User: The target is the outer-membrane lipoprotein carrier protein LolA from Candidatus Pelagibacterales.
Target sequence: MKKIFIVFFCFCFFFNNLKASEVINIINNFNKIENLSFSFKQNINDKEEKGNCIIEYPKKIYCLYENNKEKLLVSDGKSLVIKNQRINQYYIYPIEKTALNLILDKNFLISKIKETNVDLIDDKFYRFKFDESENSVNIFFDKTTLNIIGWQNIDIYQNLVITYLFDLKINLPLKKDQFKLPSIN
Starting binder: NLLPEVLGHNEFISDYQLEQHPELLEQFLKDKGITEEEAKFDDFVAWVKKNRKKAKQSAKAWKKFVLGE

Co-folded model of the target and the binder:
């Protein structure tokens, strides 16, 4: 009885140390990322979109959507623009009114990772869950690479949005005007 | 006052929004007794939050989408 209890206790303590070590490695890797380039697929309400994005932390993003080659999403850190280039439609939002406000804030995400328990999903993904007022975000890391591989958020229509990242490239040189907001004309 | 004033136009409820959720826009306009041209984006978003249940985050939904299950 006592010997079995001691072995069981040590085994549980060992697994907790492994998760804590991997969380530290996740944070250290994330801290080193100044910019991130990737391909994505995204599901919203059973509809899939695909594209490519470049992120520069904080709050700068450039995405070109594959399914609609003329759909462009850009943030300069203050404003988020969605442009349909085919029909020259242009929508602008303050970044803080969008789900990207939290997802594109690296230091905020790292602070939340430190405060939140990690979940292991299907022995393949580390998941961190957090709520910020009206926003809920789950962030996923690959168990093998310890890199970010996606997130879940809730859009302004209250739908679940699932974003999966692949073909990640970290800290590439960026164009000077990479995140310049597109012209209306 | 950061939305459409930056664009210099007043397209809070636009063809983009209609394509996403035409049924929600129709309900909103009816409930408020306003036209599409009178509608403001922030009012529509607030109305949606009051009138729709928030979806739940789901590890099952993540796996289904990412792993193809």
């Amino acid at each position: 009885m006592k010997k079995i209890f001691i072995v069981f206790f040590c085994f549980c303590f060992f697994f907790n140390n492994l998760k804590a070590s991997e969380v530290i490695n996740i944070i250290n890797n994330f801290n080193k990322i100044e910019n991130l380039s990737f391909s994505f697929k995204q599901n919203i309400n059973d509809k899939e979109e695909k594209g490519n994005c470049i992120i520069e932390y904080p709050k700068k993003i450039y995405c070109l959507y594959e399914n609609n080659k003329e759909k462009l999403l850009v943030s300069d850190g203050k404003s988020l623009v969605i442009k349909n280039q085919r029909i020259n439609q242009y929508y602008i939002y303050p970044i803080e009114k969008t789900a990207l406000n939290l997802i594109l804030d690296k230091n905020f995400l790292i602070s939340k990772i430190k405060e939140t328990n990690v979940d292991l999903i299907d022995d393949k993904f580390y998941r961190f869950k957090f709520d910020e007022s009206e926003n809920s975000v789950n962030i996923f890391f690959d168990k093998t690479t310890l890199n970010i591989i996606g997130w879940q958020n809730i859009d302004i229509y209250q739908n679940l949005v699932i974003t999966y990242l692949f073909d990640l490239k970290i800290n590439l040189p960026l164009k000077k005007d990479q995140f310049k907001l597109p012209s209306i004309n | 006052n950061l939305l459409p004033e930056v664009l210099g136009h007043n397209e809070f409820i636009s063809d983009y929004q209609l394509e996403q959720h035409p049924e929600l826009l129709e309900q909103f306009l009816k409930d408020k007794g306003i036209t599409e041209e009178e509608a403001k984006f922030d009012d529509f978003v607030a109305w949606v939050k009051k009138n729709r249940k928030k979806a739940k985050q789901s590890a099952k939904a993540w796996k289904k989408f990412v792993l193809g299950e």
Structures and effects alike are computed, not measured: each effect rests on how a structure prediction model rates the interface. So if I introduce Ser58→Leu/Ala59→Arg, does predicted binding go down?

Reply: Yes, it drops by a lot, so the starting design stays the running best. The binder's Ser58 ends the loop before helix 4, and its backbone hydrogen-bonds to the target's Gln152. Ala59 begins the helix and rests against the target's Ile121. With both mutations, the model can't place either residue reliably, so the new contacts are unreadable. One likely problem is that a long, charged arginine suits greasy Ile121 poorly, but the two changes can't be separated.

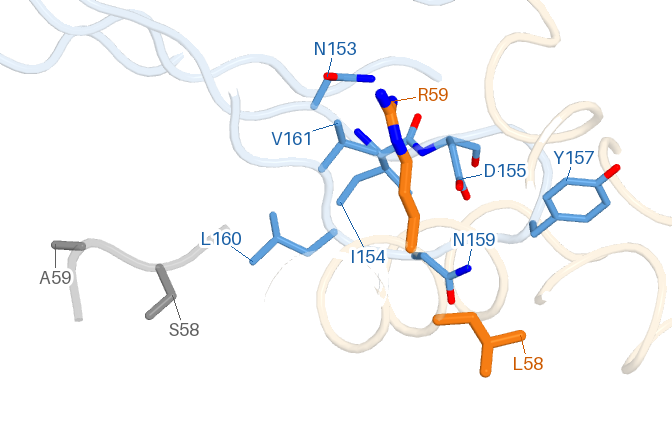
Ser58→Leu/Ala59→Arg, with the old side chains in gray, the new ones in orange and target residues including Asn153, Tyr157 and Leu160 in blue. In every panel, a dashed line is a polar contact in that particular model; the discussion ignores those that don't recur across predictions.

User: Would the Glu11→Ile/Ser58→Thr variant be preferred over the running best for engaging the target?

Reply: Yes, it is predicted to bind far better, and it becomes the running best. Glu11, in the loop after helix 1, has no steady contact with the target. Ile11 lies against the target's Ala99, Ile103, Trp151 and Asn153, a mostly greasy patch where an uncharged side chain plausibly fits better. Thr58 keeps the backbone hydrogen bond to Gln152. The pose also shifts: the binder's Val6 reaches the target's Ile156 and Tyr157, and Gly8 pairs backbone to backbone with Ala99. The gain belongs to the pair, since neither mutation is tested alone.

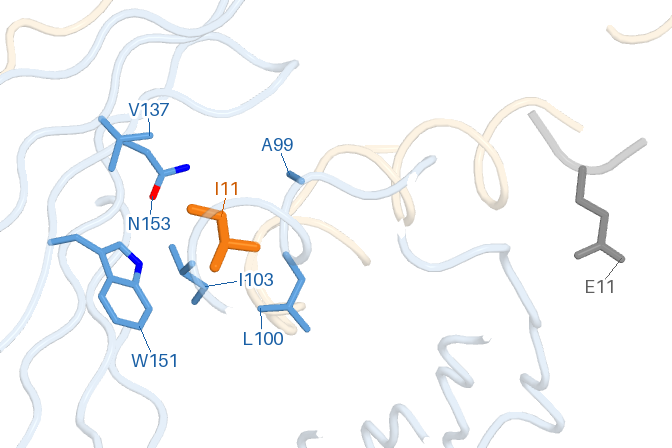
Glu11→Ile beside the target's Ala99, Leu100, Ile103, Trp151 and Asn153.

User: Can I order Phe12→Leu/Leu67→Val without worrying about losing binding?

Reply: No, predicted binding drops, and the running best stays. Phe12, next to Ile11 in the loop, fills a pocket formed by the target's Phe40, Ile61, Cys63, Leu100, Trp151 and Thr163. Leu12 makes only light contact with Gln42, Trp151 and Thr163, probably because it is smaller and has no aromatic ring. In helix 4, Val67 still meets the target's Phe125, as Leu67 did.

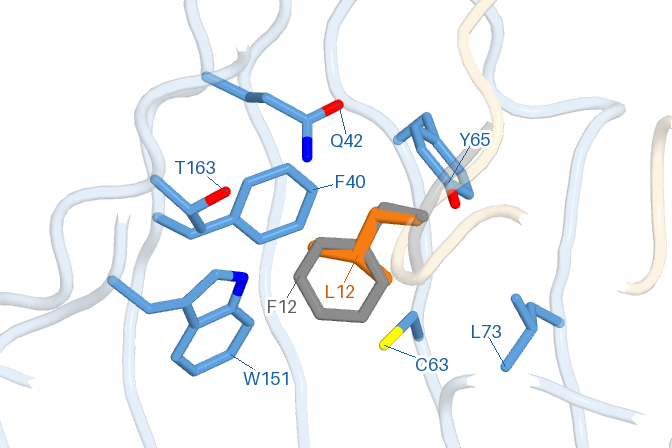
Phe12→Leu among the target's Phe40, Cys63, Leu73, Trp151 and Thr163.

User: Briefly: Pro4→Ile/Asp15→Tyr and predicted binding?

Reply: Impairs it, by a large margin, so the running best is unchanged. Asp15, at the start of helix 2, forms a salt bridge with the target's Lys71 and a backbone hydrogen bond to Glu49. Tyr15 loses both, turning to Asn84, Ile87 and Gln89 instead; being uncharged, it can't replace the salt bridge. In helix 1, Ile4 still touches the target's Tyr91 but loses Pro4's backbone hydrogen bond to Tyr93. The two effects arrive together.

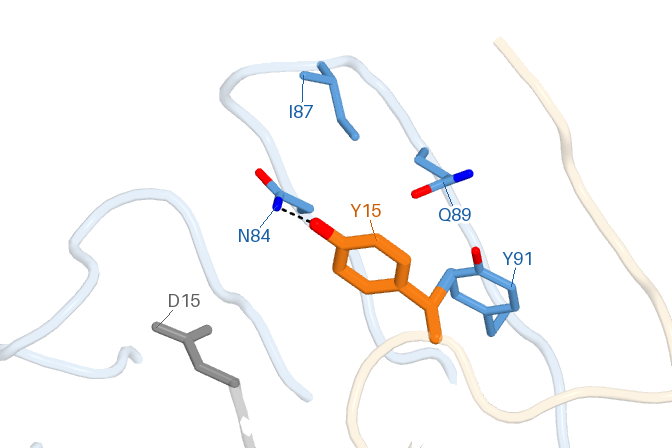
Asp15→Tyr near the target's Asn84, Ile87, Gln89 and Tyr91.

User: So if I introduce Asp15→Glu/Phe44→Ala, does predicted binding go down?

Reply: Yes, and the drop is large; the running best stays. Glu15 keeps the negative charge, yet in the model it loses both the Lys71 salt bridge and the Glu49 backbone bond and lies against Tyr91. In helix 3, Phe44 packs against the target's Tyr157, while Ala44 has no steady contact, presumably because it is too small to reach. Either loss could matter, and the pair doesn't show which weighs more.

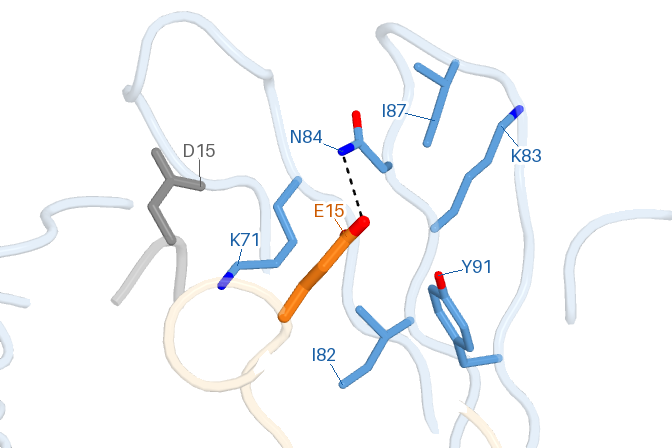
Asp15→Glu near the target's Lys71, Ile82, Asn84 and Tyr91.

User: Would the Val48→Ile/Lys49→Arg/Lys53→Pro variant be preferred over the running best for engaging the target?

Reply: No, the running best is predicted to bind better and is kept. The mutated sites look healthy. Ile48, in helix 3, keeps Tyr157 and adds Ile156; Arg49 keeps the salt bridge with the target's Glu134; Pro53, in the following loop, grazes Gln158 just as Lys53 did. The losses are in helix 2, where the binder's Gln17 and Gln20 no longer pack against Tyr157 and Gln20 gives up a hydrogen bond to Asn159. How the mutations would cause that is unclear.

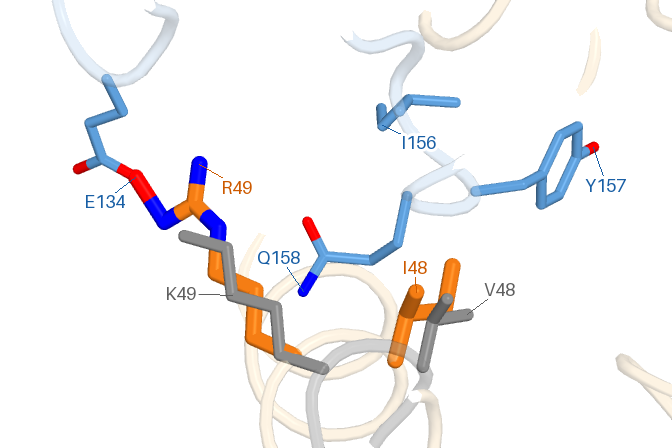
Val48→Ile/Lys49→Arg near the target's Glu134, Ile156, Tyr157 and Gln158.

User: Can I order Leu7→Asn/Thr58→Ser without worrying about losing binding?

Reply: No, predicted binding falls sharply, and the running best stays. Ser58 makes the same backbone hydrogen bond to Gln152 as Thr58. Leu7, in helix 1, packs against the target's Tyr91; Asn7 makes no steady contact, and its polar side chain is probably a poorer partner for that ring. The pose shifts too, and Val6 and Gly8 lose their contacts with Ile156, Tyr157 and Ala99.

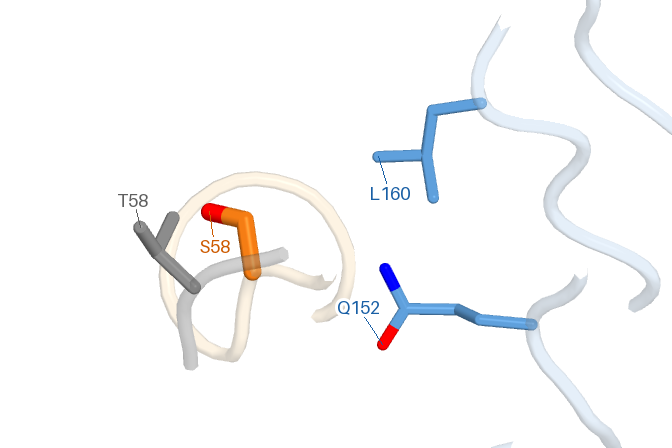
Thr58→Ser near the target's Gln152 and Leu160.

User: Briefly: Gly8→Pro/Val48→Ile/Lys49→Arg and predicted binding?

Reply: Impairs it, so the running best carries on. Gly8, in helix 1, pairs backbone to backbone with the target's Ala99. Pro8 loses that bond and only brushes Tyr93, plausibly because proline's backbone is rigid and has fewer hydrogen-bonding options. Val6 also loses Ile156 and Tyr157. In helix 3, Ile48 still packs on Tyr157 and Arg49 still pairs with Glu134, so the visible damage is around helix 1.

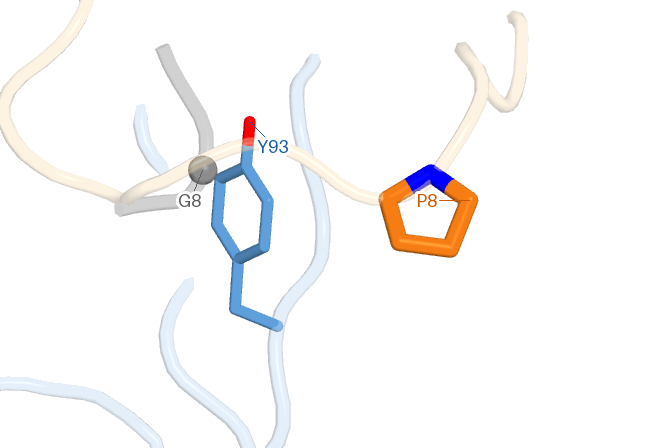
Gly8→Pro near the target's Tyr93.

User: So if I introduce Asn10→Leu/Ile13→Val/Lys49→Arg, does predicted binding go down?

Reply: No, it goes up, and this variant becomes the running best. All three sites keep most of their contacts. Leu10, in the loop after helix 1, lightly touches Ala99, Leu100, Asp155 and Ile156, as Asn10 did; a greasy side chain may simply suit those mostly greasy neighbors better. Val13, further along the loop, keeps its backbone hydrogen bond to Tyr65 and its packing on Ile82 but gives up Lys71. Arg49 keeps the Glu134 salt bridge. The contacts don't reveal which mutation helps.

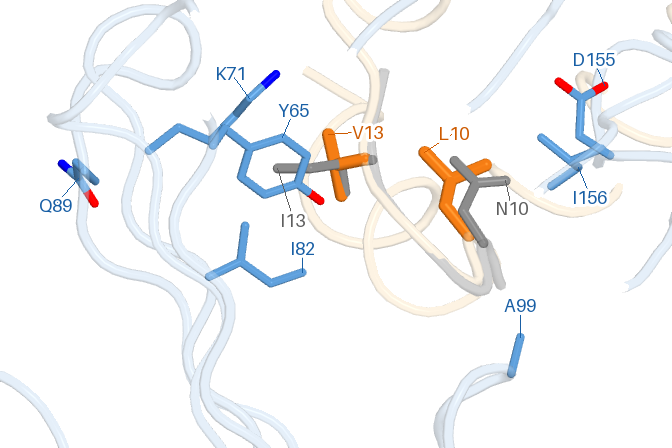
Asn10→Leu/Ile13→Val near the target's Tyr65, Lys71, Ile82, Ala99 and Ile156.

User: Would the Leu3→Gly/Asp15→Glu/Phe65→Ser variant be preferred over the running best for engaging the target?

Reply: No, the running best is predicted to bind far better and stays. Leu3, near the start of helix 1, has no steady contact to lose. Asp15 again holds Lys71 and Glu49, while Phe65, in helix 4, covers the target's Lys41, Asn43, Glu48, Ile162 and Tyr164. The model places none of the three new residues reliably. Small, polar serine probably can't replace Phe65's broad greasy surface, though the shares of the drop can't be divided.

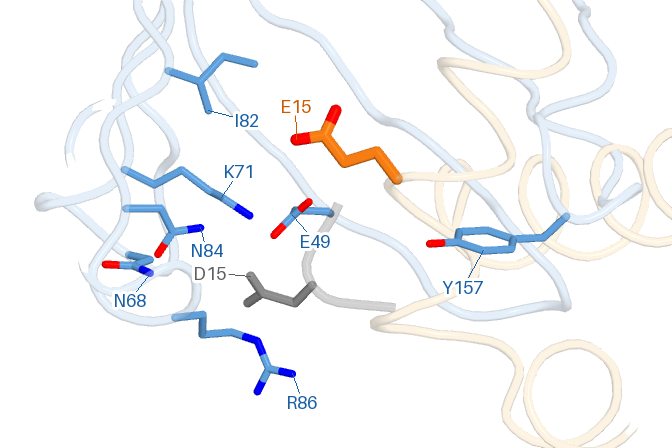
Asp15→Glu near the target's Glu49, Lys71, Ile82 and Asn84.

User: Can I order Phe12→His/Gln20→Val without worrying about losing binding?

Reply: No, a large predicted loss follows, and the running best is kept. Phe12 now fills a pocket lined by Phe40, Cys53, Ile61, Cys63, Leu73, Leu100, Trp151 and Thr163. His12 leaves it and touches only Gln42, which fits a polar ring being unwelcome among greasy residues. In helix 2, Val20 loses Gln20's hydrogen bond to Asn159 and most of its contact with Tyr157. Both sites suffer, so neither takes the whole blame.

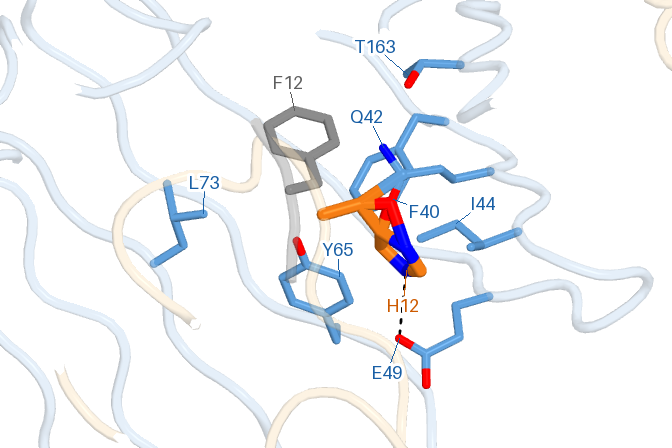
Phe12→His near the target's Phe40, Gln42, Tyr65, Leu73 and Thr163.

User: Briefly: Phe12→Ile/Phe65→Met and predicted binding?

Reply: Impairs it strongly; the running best remains. Ile12 keeps Phe40 and Trp151 and meets Tyr65, but loses the rest of the pocket. Met65 holds on to Lys41, Asn43 and Ile162 while losing Glu48 and Tyr164. Both new residues are greasy, so greasiness alone seems insufficient; the missing aromatic rings may matter. The pose shifts as well, and the binder's Pro4, Val6 and Ile11 each lose a contact.

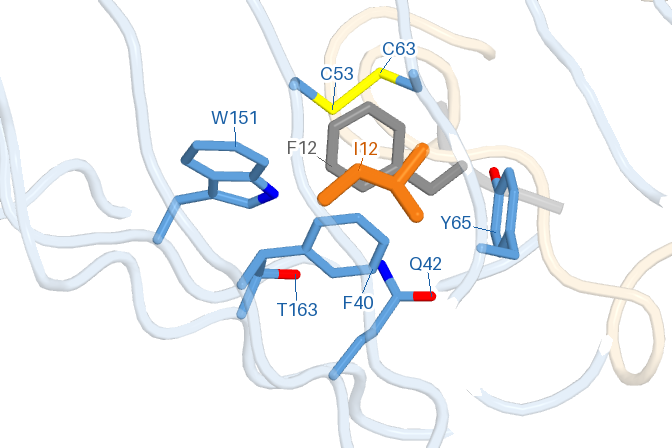
Phe12→Ile near the target's Phe40, Cys53, Cys63, Trp151 and Thr163.

User: So if I introduce Ser14→Gly/Arg52→Lys/Ala59→Gly, does predicted binding go down?

Reply: Yes, by a lot, and the running best stays. Ser14, just before helix 2, touches the target only lightly, and Gly14 not steadily at all. Lys52, in the loop after helix 3, keeps the hydrogen bonds to Tyr157's backbone and to Asn159. Gly59 merely brushes Ile121, where Ala59 packed, as expected for a residue with no side chain. Far from these sites, Pro4 loses Tyr91 and Tyr93, and Val6 loses Tyr157. The local changes don't fully explain so large a drop.

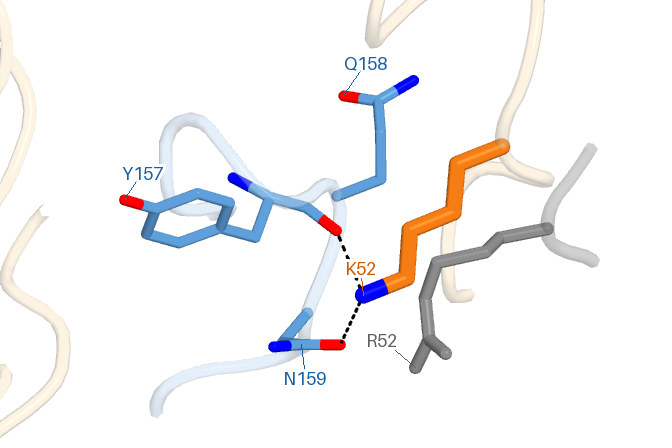
Arg52→Lys near the target's Tyr157, Gln158 and Asn159.

User: Would the Gly8→Ala/Phe12→Trp/Leu67→Phe variant be preferred over the running best for engaging the target?

Reply: No, the running best is predicted to bind far better and carries on. Trp12 loses the entire pocket and has no steady contact; it is aromatic like phenylalanine but bulkier, so it may not fit. Ala8 loses the backbone pairing with Ala99. Phe67 keeps Phe125 but not Lys124. With a shifted pose and three mutations, no single cause can be isolated.

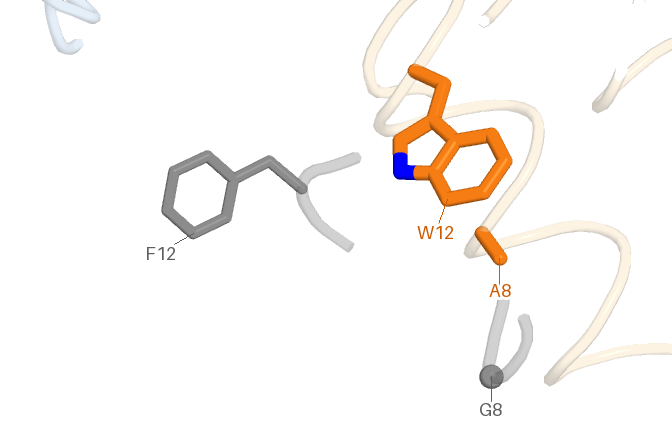
Gly8→Ala/Phe12→Trp, with no target residue close enough to be drawn.

User: Can I order Glu19→Pro/Gln57→Ser/Leu67→Gly without worrying about losing binding?

Reply: No, predicted binding drops heavily, and the running best is retained. Gln57, in the loop before helix 4, hydrogen-bonds to Ser136 and packs on Asn138, Gln152, Asn153, Ile154 and Leu160. Ser57 keeps only Asn138, through new hydrogen bonds, and Gly67 loses both Lys124 and Phe125. Shorter side chains probably can't span those surfaces. Residue 19, in helix 2, has no steady contact before or after, so any effect of proline there would be indirect.

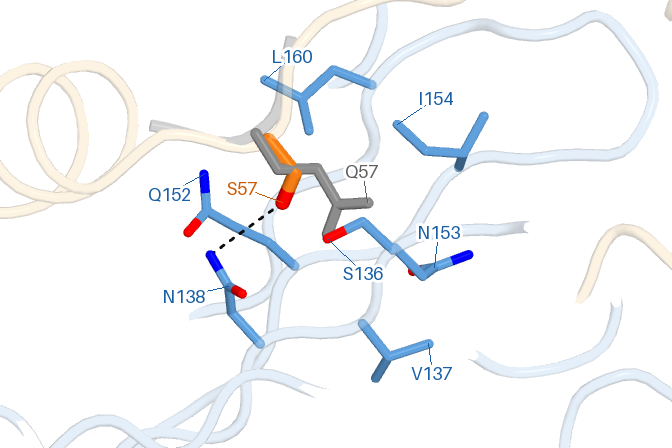
Gln57→Ser near the target's Ser136, Asn138, Gln152, Ile154 and Leu160.

User: Briefly: Val48→Ile/Lys53→Pro and predicted binding?

Reply: Improves it, and this variant becomes the running best. Ile48 packs on Tyr157 as Val48 did, and Pro53 still only grazes Gln158. Elsewhere, Ile11 adds Leu100, while Gln57 gains a hydrogen bond to Gln152's backbone and loses Asn153. That hydrogen bond also appeared in two variants that fell, so it doesn't explain the gain. The same two mutations, together with Lys49→Arg, lowered predicted binding before Leu10 and Val13 were present, so their value seems to depend on the rest of the binder.

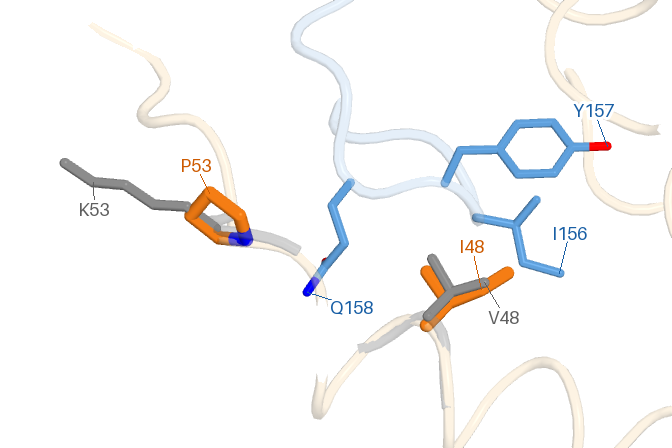
Val48→Ile/Lys53→Pro near the target's Ile156, Tyr157 and Gln158.

User: Which design is best overall, and what does this target want from a binder?

Reply: The last variant is the overall best, predicted to bind far better than the starting design. It carries Asn10→Leu, Glu11→Ile, Ile13→Val, Val48→Ile, Lys49→Arg, Lys53→Pro and Ser58→Thr.
Final sequence: NLLPEVLGHLIFVSDYQLEQHPELLEQFLKDKGITEEEAKFDDFVAWIRKNRPKAKQTAKAWKKFVLGE

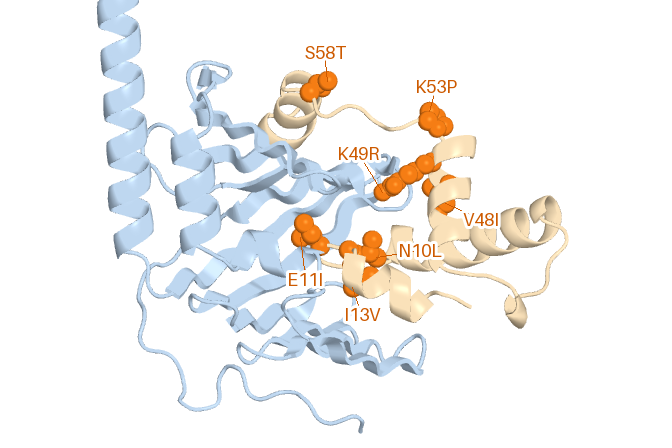
The whole final complex, with the target in pale blue, the binder in pale orange and the side chains that differ from the start as orange spheres.

The predictions favor a phenylalanine at binder position 12, deep in the target's greasy pocket. Leucine, isoleucine, histidine and tryptophan all came with losses there, though always beside other mutations. Next to it, a greasy residue at 11 suits Ala99, Leu100 and Trp151.

Position 15 favors aspartate, which holds Lys71 and Glu49; even glutamate lost those contacts in the one model where they could be read. Around Tyr157, the design uses greasy and aromatic side chains at 24, 44 and 48, with glutamines at 17 and 20 adding hydrogen bonds to Asp155 and Asn159. Position 49 wants a positive charge facing Glu134, and lysine and arginine both provide it.

In helix 4, Trp62, which was never varied, and Phe65 cover a broad, largely greasy surface, with Leu67 against Phe125. Before that helix, a long, polar Gln57 reaches several target residues, residue 58 contributes its backbone, and a small alanine suits 59.

What to avoid, with the caution that most evidence comes from combined mutations: polar or poorly fitting side chains at 12, losing the aspartate at 15, shortening 44, 57 or 65, and replacing Gly8, whose backbone pairs with Ala99. It also pays to retest a mutation when its surroundings change, as positions 48 and 53 show.